User: The target is a GrxC glutaredoxin-related protein from an uncultured Caudovirales phage.

Target sequence: MIEVYGKDGCNYCTLAQKLLDEKKISYDYIKLGVDITSEEFKEKFPGQKTVPVIVAHGMKVGGYTELVDYIEETSGGYGEQQL

Starting nanobody, numbered sequentially: QVQLQESGGGLVQAGGSLRLSCAASGGTSSIEGMAWFRQAPGKAREFAAGIIFKNDATDYEDSVKGRFTISRDNAKNTMYLQMNSLKPEDTAVYYCAANAEVYTDDDDGVGSRFYWGKGTQVTVSS

Folding the sequences together gives this model.
Amino acid sequence: MIEVYGKDGCNYCTLAQKLLDEKKISYDYIKLGVDITSEEFKEKFPGQKTVPVIVAHGMKVGGYTELVDYIEETSGGYGEQQL
Amino acid sequence: QVQLQESGGGLVQAGGSLRLSCAASGGTSSIEGMAWFRQAPGKAREFAAGIIFKNDATDYEDSVKGRFTISRDNAKNTMYLQMNSLKPEDTAVYYCAANAEVYTDDDDGVGSRFYWGKGTQVTVSS
């Protein structure tokens, strides 16, 4: 279960969604000011100043760059070896 | 840098039990949560169970609910996975994972880092 916290006009929020769509990974998009207030977001992620925020299974992964790394680590399949 | 070391894997008959441990060391005060992922041969590394340190909230993949219990020692940054009623389909390499906050010197706020252990093999024979 992946959650993406983002807002309109956020280029990396769009890139995160495109990446997840391209990899066919399901996620919930949580829009600040629509699905969650700014106050609720600040309470949930103290000290967080940027979007997107990626959460996997309740654990903060980070932003777009960290999402790329997470997907690379978790996207293994046939022929995917650690070497 | 956070380092994660798994232990407790092995061979067990179906219906049996194992207890996995994951000890965290290095930068451990910044860890916000830990989880077990598992990777069966030829499959993606998939979430199995996780625990959030601030409130000990747990989450489980549906196929392990009621059979696996994640816990931690609040004094040691050590996480455990009690695996009961094991099935052959539970055969996998089990990886410990942790997320940690990373503070930057340029005051851009908090970042995040996701750390992985090297894995421990669990094999359930029928």

All structures and binding effects discussed here are computed predictions, not experimental measurements.

What happens in the first trial, with G33W, M34A, N99L and F114Q in the binder?

Expert: The variant ranks far lower than the start and has no reliable pose. Originally, CDR3's Phe114 rests against target Met59, Val61 and Tyr70, while Asn99 lies on Met59 and hydrogen-bonds to the Lys60 backbone. Leucine's side chain cannot make that bond, and glutamine is a polar replacement for a hydrophobic ring. Either could matter, as could the CDR1 mutations beside Met59.

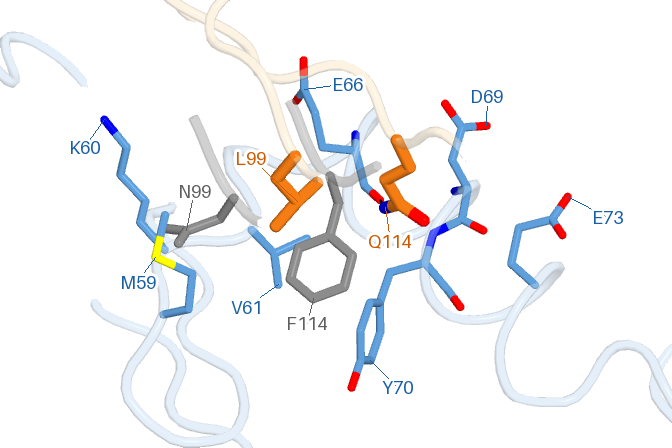
F114Q and N99L near target Met59, Lys60, Val61 and Tyr70, with old side chains gray, new ones orange and target residues blue. Only one of the repeated predictions is pictured each time, with dashes for its possible hydrogen bonds; some don't hold up in repeat predictions, and the text doesn't count them.

User: How does the binder fare with A35V, G109Q and F114D?

Expert: It comes out far behind in the prediction, with no dependable placement. Aspartate at 114 would bring a charge to the hydrophobic patch that phenylalanine covers, which is probably costly. Valine also enlarges CDR1's Ala35, which already touches target Met59, so the blame cannot be assigned.

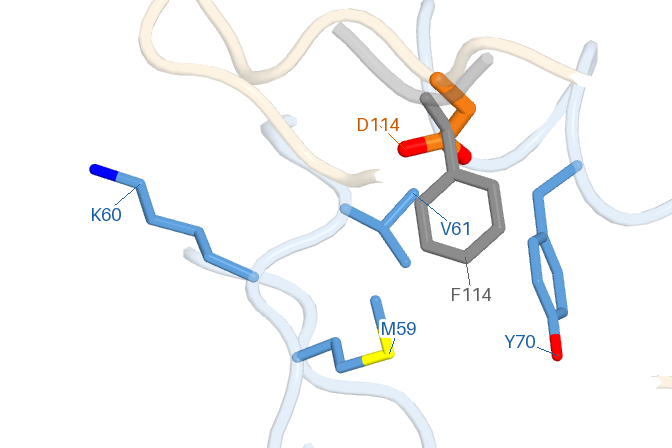
F114D, overlaid on the earlier pose, near target Met59, Val61 and Tyr70.

User: What about A35V, D107E, G109R and S112R?

Expert: Predicted affinity is much lower, and the binding position is uncertain. In the starting binder, CDR3's Ser112 sits against target Lys60 and hydrogen-bonds to its backbone. Arginine may be too long there, and it places positive charge beside a lysine. Arg109 could meet similar repulsion from target Lys49.

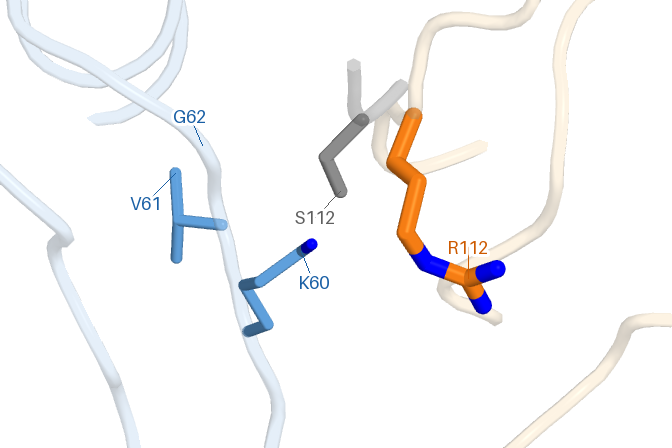
S112R beside target Lys60, Val61 and Gly62.

User: And E101A alone?

Expert: This ranks higher and becomes the current lead. The binder's Glu101, in CDR3, only grazes target Pro46, and alanine makes no lasting contact. No new interaction explains the gain, though shedding an unpartnered charge at the interface edge might help.

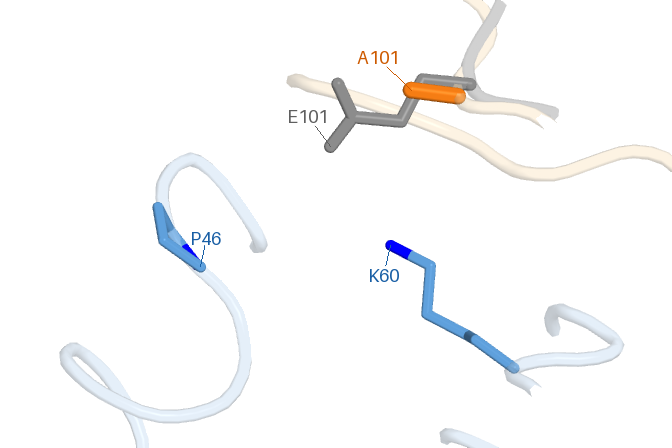
E101A with target Pro46 and Lys60.

User: With Ala101 kept, what do E32Q, G109W, G111Q and S112R do?

Expert: They put the design far behind the current lead in the prediction, without a trustworthy pose. Binder Glu32 and Gly111 lightly touch target Lys60, and Gly109 skims Gly47 and Lys49. Replacing both glycines could crowd or stiffen CDR3, while Arg112 again puts a long cation beside Lys60.

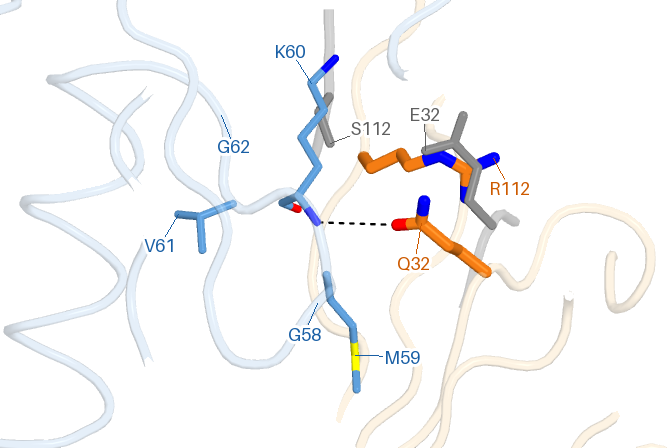
S112R and E32Q near target Met59, Lys60 and Val61.

User: Suppose the trial is A98M, N99M, D108H and S112Q.

Expert: That variant ranks far lower, and its placement is unresolved. It changes both Asn99 and Ser112, the binder side chains that hydrogen-bond to the target's Lys60 backbone. Methionine cannot replace asparagine's bond, and glutamine may be too long for serine's spot. Met98 also adds bulk near target Met59.

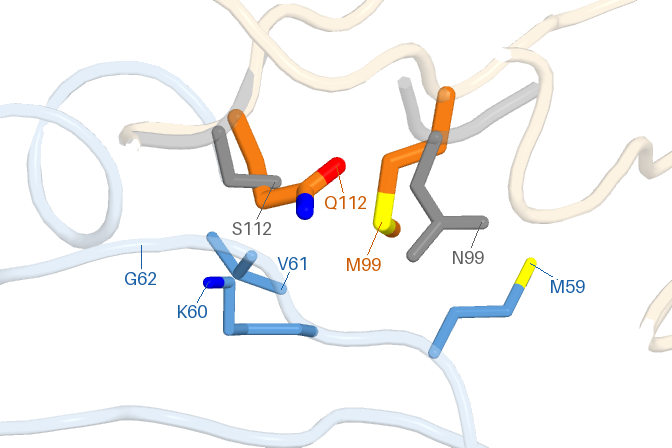
S112Q and N99M near target Met59, Lys60 and Val61.

User: How about A101R, D107G, V110T and F114M?

Expert: Predicted affinity falls sharply, with no convincing pose. In the current lead, CDR3's Val110 nestles against target Gly47, and their backbones share a hydrogen bond. Threonine has a similar shape but makes that surface more polar. Arg101 adds a charge and Met114 removes a ring, so no single cause stands out.

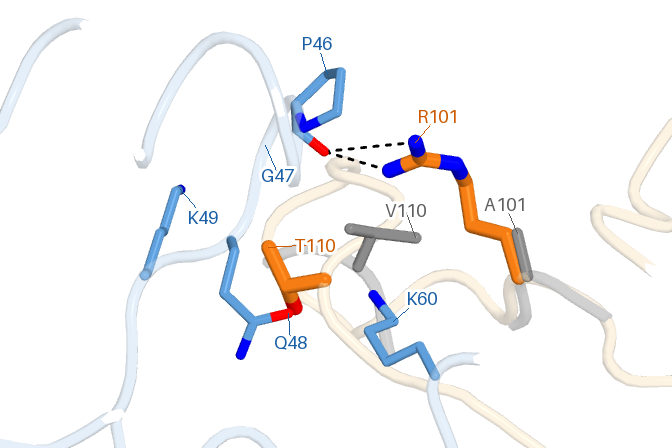
V110T and A101R near target Pro46, Gly47 and Lys60.

User: What comes of N99T, D108Y and F114W?

Expert: The design ranks lower than the current lead. Binder Thr99 still touches target Met59 but lacks asparagine's hydrogen bond to Lys60. Trp114 keeps phenylalanine's contacts with Met59, Val61 and Tyr70 and adds its own bond to the Lys60 backbone, while Tyr108 only brushes Lys49.

Elsewhere in the binder, Ile52 picks up contact with Met59, but framework Trp116 loses Tyr70. The bigger ring at 114 may disturb its neighbor, although these mutations are not separated.

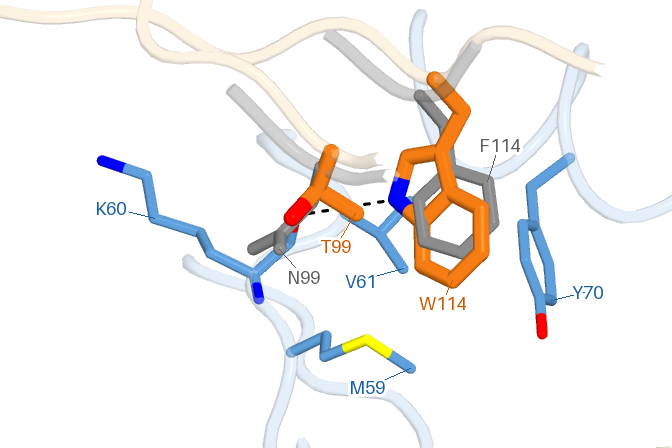
F114W and N99T with target Met59, Lys60, Val61 and Tyr70.

User: And D59M, N99H and D108G in the binder?

Expert: These come out far behind in the prediction, which settles on no clear pose. The binder's Asp59, in CDR2, has no stable target contact, and Asp108 only skims Lys49 and Thr50. Position 99 is the likelier trouble, since histidine's ring may not reproduce asparagine's fit against Met59 and the Lys60 backbone.

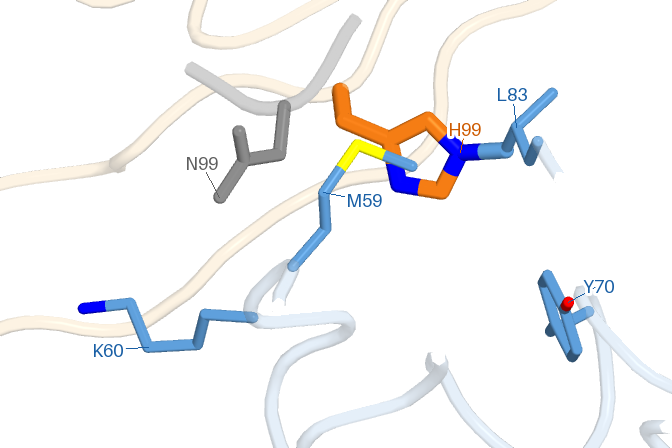
N99H near target Met59, Lys60 and Tyr70.

User: Where do A98F, V110L, S112N and R113Y leave the design?

Expert: It ranks far lower, with no reliable docking position. Three of these mutations enlarge binder residues close to the target: Ala98 near Met59, Val110 on Gly47 and Ser112 on Lys60. Crowding is a plausible reason. Arg113 makes only glancing contact with target Val61, and tyrosine's effect there is unclear.

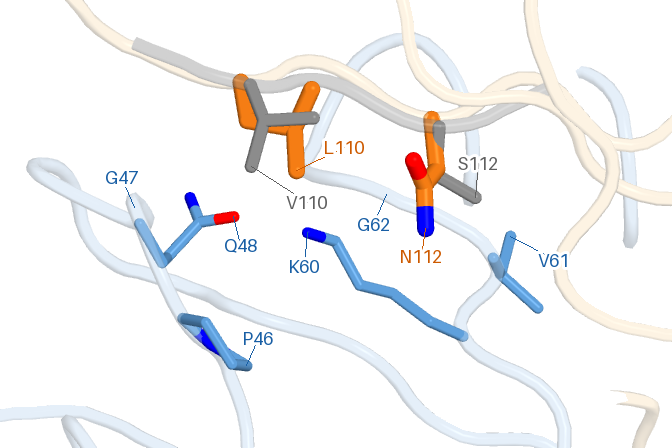
V110L and S112N near target Gly47, Lys60 and Val61.

User: What is the outcome for D108G, S112A and F114M?

Expert: Predicted affinity is higher, and all three mutations enter the current lead. Binder Ala112 gives up serine's hydrogen bond but stays against target Lys60, and the backbone of Val110 now bonds to Lys60. Met114 keeps Val61 but loses Met59 and Tyr70, while framework Phe37 gains contact with Met59. Gly108, like the aspartate before it, just brushes Lys49.

Smaller or more flexible residues may let CDR3 settle differently against the target. None earns the credit alone, and both Gly108 and Met114 also appear in earlier variants that rank far lower.

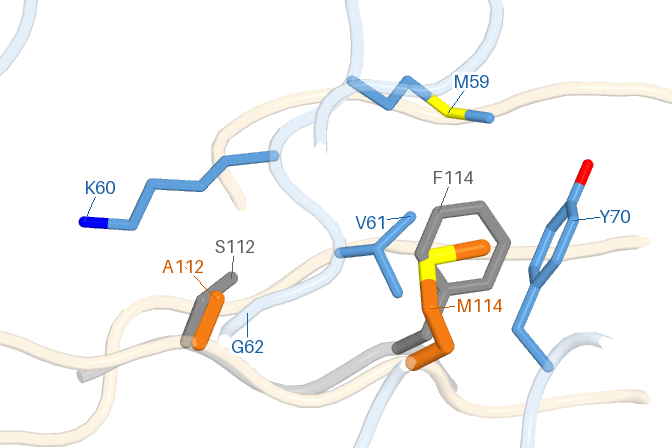
F114M and S112A with target Met59, Lys60, Val61 and Tyr70.

User: Building on that, what do G33P, N99Y, G111Y and A112P give?

Expert: The result ranks far below the current lead and lacks a dependable pose. Tyrosine replaces the binder's hydrogen-bonding Asn99 with a much larger group, and another takes the place of Gly111 beside target Lys60. Proline at 112 removes a backbone NH and restricts the loop where alanine meets Lys60. Any of these could disrupt the fit.

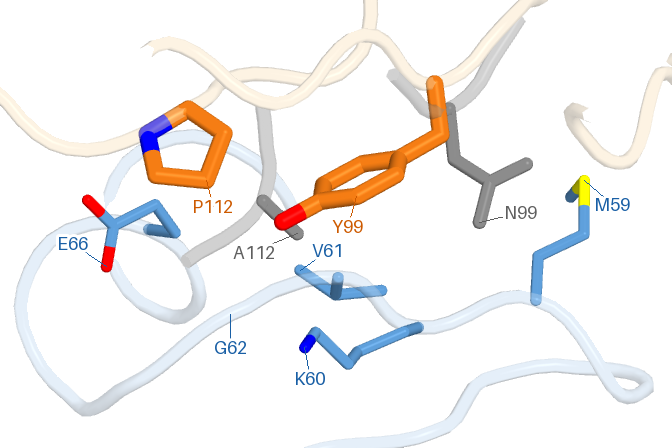
N99Y and A112P, overlaid on the earlier pose, near target Met59, Lys60 and Val61.

User: What about G33H, D59S, G109P and A112P?

Expert: This variant comes out far behind in the prediction, its placement uncertain. The two prolines flank binder Val110, whose backbone bonds to target Gly47 and Lys60, and may bend that segment out of position. His33 adds bulk near target Met59, while Ser59 alters only a faint contact with target His57.

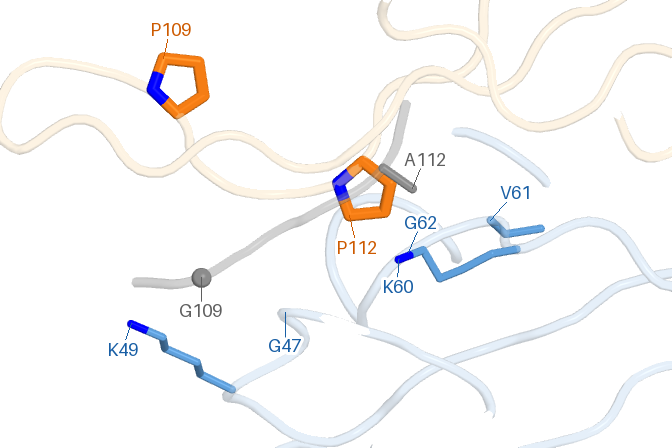
A112P and G109P near target Gly47, Lys49 and Lys60.

User: And D105P by itself?

Expert: It ranks lower. Neither aspartate nor proline at this CDR3 position keeps contact with the target, yet binder Phe37 loses its contact with Met59. The effect is presumably indirect, perhaps through a change in the loop's shape.

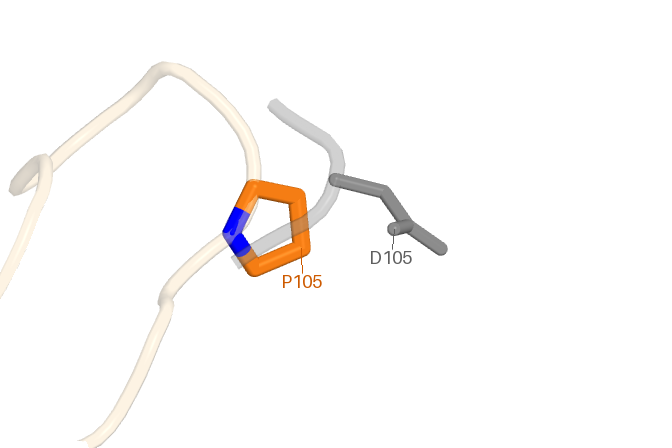
D105P, with no target residue close enough to be drawn.

User: How do D107T, G108V, V110F and A112M perform?

Expert: Predicted affinity is far lower, and no credible pose emerges. In the current lead, Val110 and Ala112 lie close against target Gly47 and Lys60. Phenylalanine and methionine are hydrophobic too, but their size could push the loop away and break Val110's backbone bonds. The mutations at 107 and 108 affect only light contacts with Lys49.

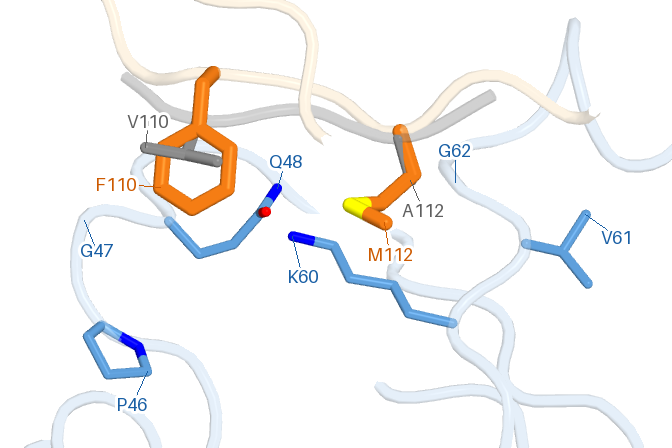
V110F and A112M near target Gly47, Lys60 and Val61.

User: What happens with G33H, G111Y, A112P and R113Y?

Expert: The design ranks far lower, with its position on the target unresolved. Three consecutive CDR3 residues change beside target Lys60 and Val61, putting a rigid proline between two large rings. That probably distorts the loop. Every variant carrying Pro112 so far also replaces Gly33 and another glycine, so proline's own role remains unknown.

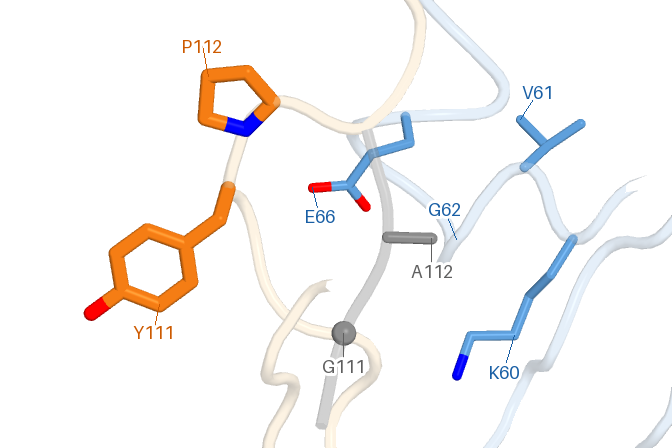
A112P and G111Y, overlaid on the earlier pose, near target Lys60 and Val61.

User: What does A57S do in the binder?

Expert: It comes out about level in the prediction, so the current lead stays. Neither alanine nor serine at this CDR2 position makes lasting contact with the target, which fits a small change having little effect.

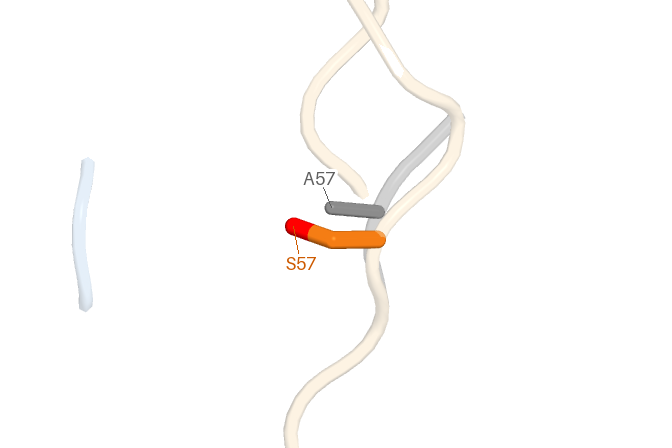
A57S, with no target residue within drawing range.

User: And A57S together with N55D, T58I and T104N?

Expert: That combination ranks higher and becomes the current lead. Binder positions 55, 57 and 58 in CDR2 and 104 in CDR3 have no persistent target contact before or after, so contacts do not explain the gain. Since A57S alone is neutral, the other mutations or the combination presumably matter, perhaps through loop shape or overall charge.

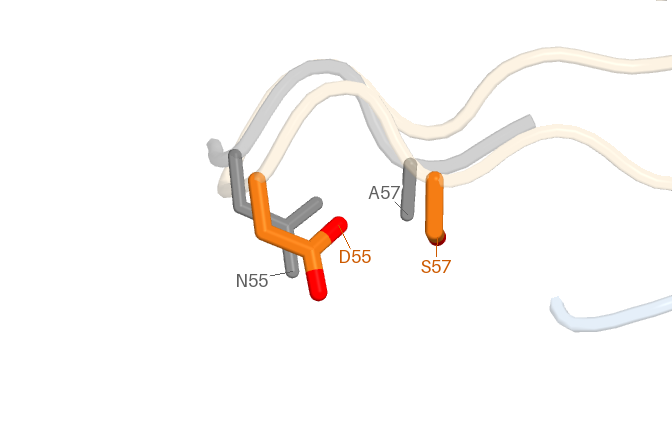
N55D and A57S, with no target residue near enough to show.

User: Which design is best overall?

Expert: The current lead, which carries N55D, A57S, T58I, E101A, T104N, D108G, S112A and F114M. It ranks far higher than the start, and its interface is predicted with confidence.

Final sequence: QVQLQESGGGLVQAGGSLRLSCAASGGTSSIEGMAWFRQAPGKAREFAAGIIFKDDSIDYEDSVKGRFTISRDNAKNTMYLQMNSLKPEDTAVYYCAANAAVYNDDDGGVGARMYWGKGTQVTVSS

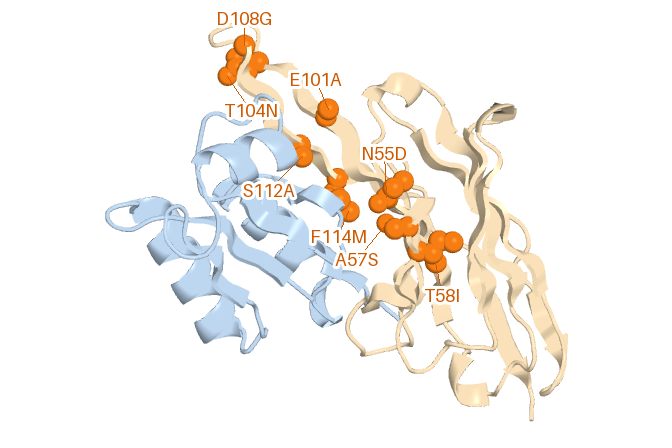
The whole final complex, with the target pale blue, the binder pale orange and side chains that differ from the start as orange spheres.

User: What does this target want from a binder?

Expert: The predictions favor hydrophobic cover over target Met59, Val61 and Tyr70. In the final binder, Ala35, Phe37 and Ile52 meet Met59, and Met114 meets Val61 and Tyr70. The framework contributes substantially: Phe37 and Trp116 lie against Tyr70 and Thr74, Phe47 rests on His57, and Arg45 forms a salt bridge with Glu73 and a backbone bond with Thr74.

In CDR3, they favor asparagine at 99, touching Met59 and bonding to the Lys60 backbone; a compact valine at 110, with backbone bonds to Gly47 and Lys60; and a small residue at 112. Alanine is preferred to glutamate at 101.

They disfavor replacing Asn99, putting glutamine or aspartate at 114, and adding bulk or proline from 109 to 112, though these warnings come from combined mutations. Proline at 105 ranks lower on its own, so even positions away from the target deserve care.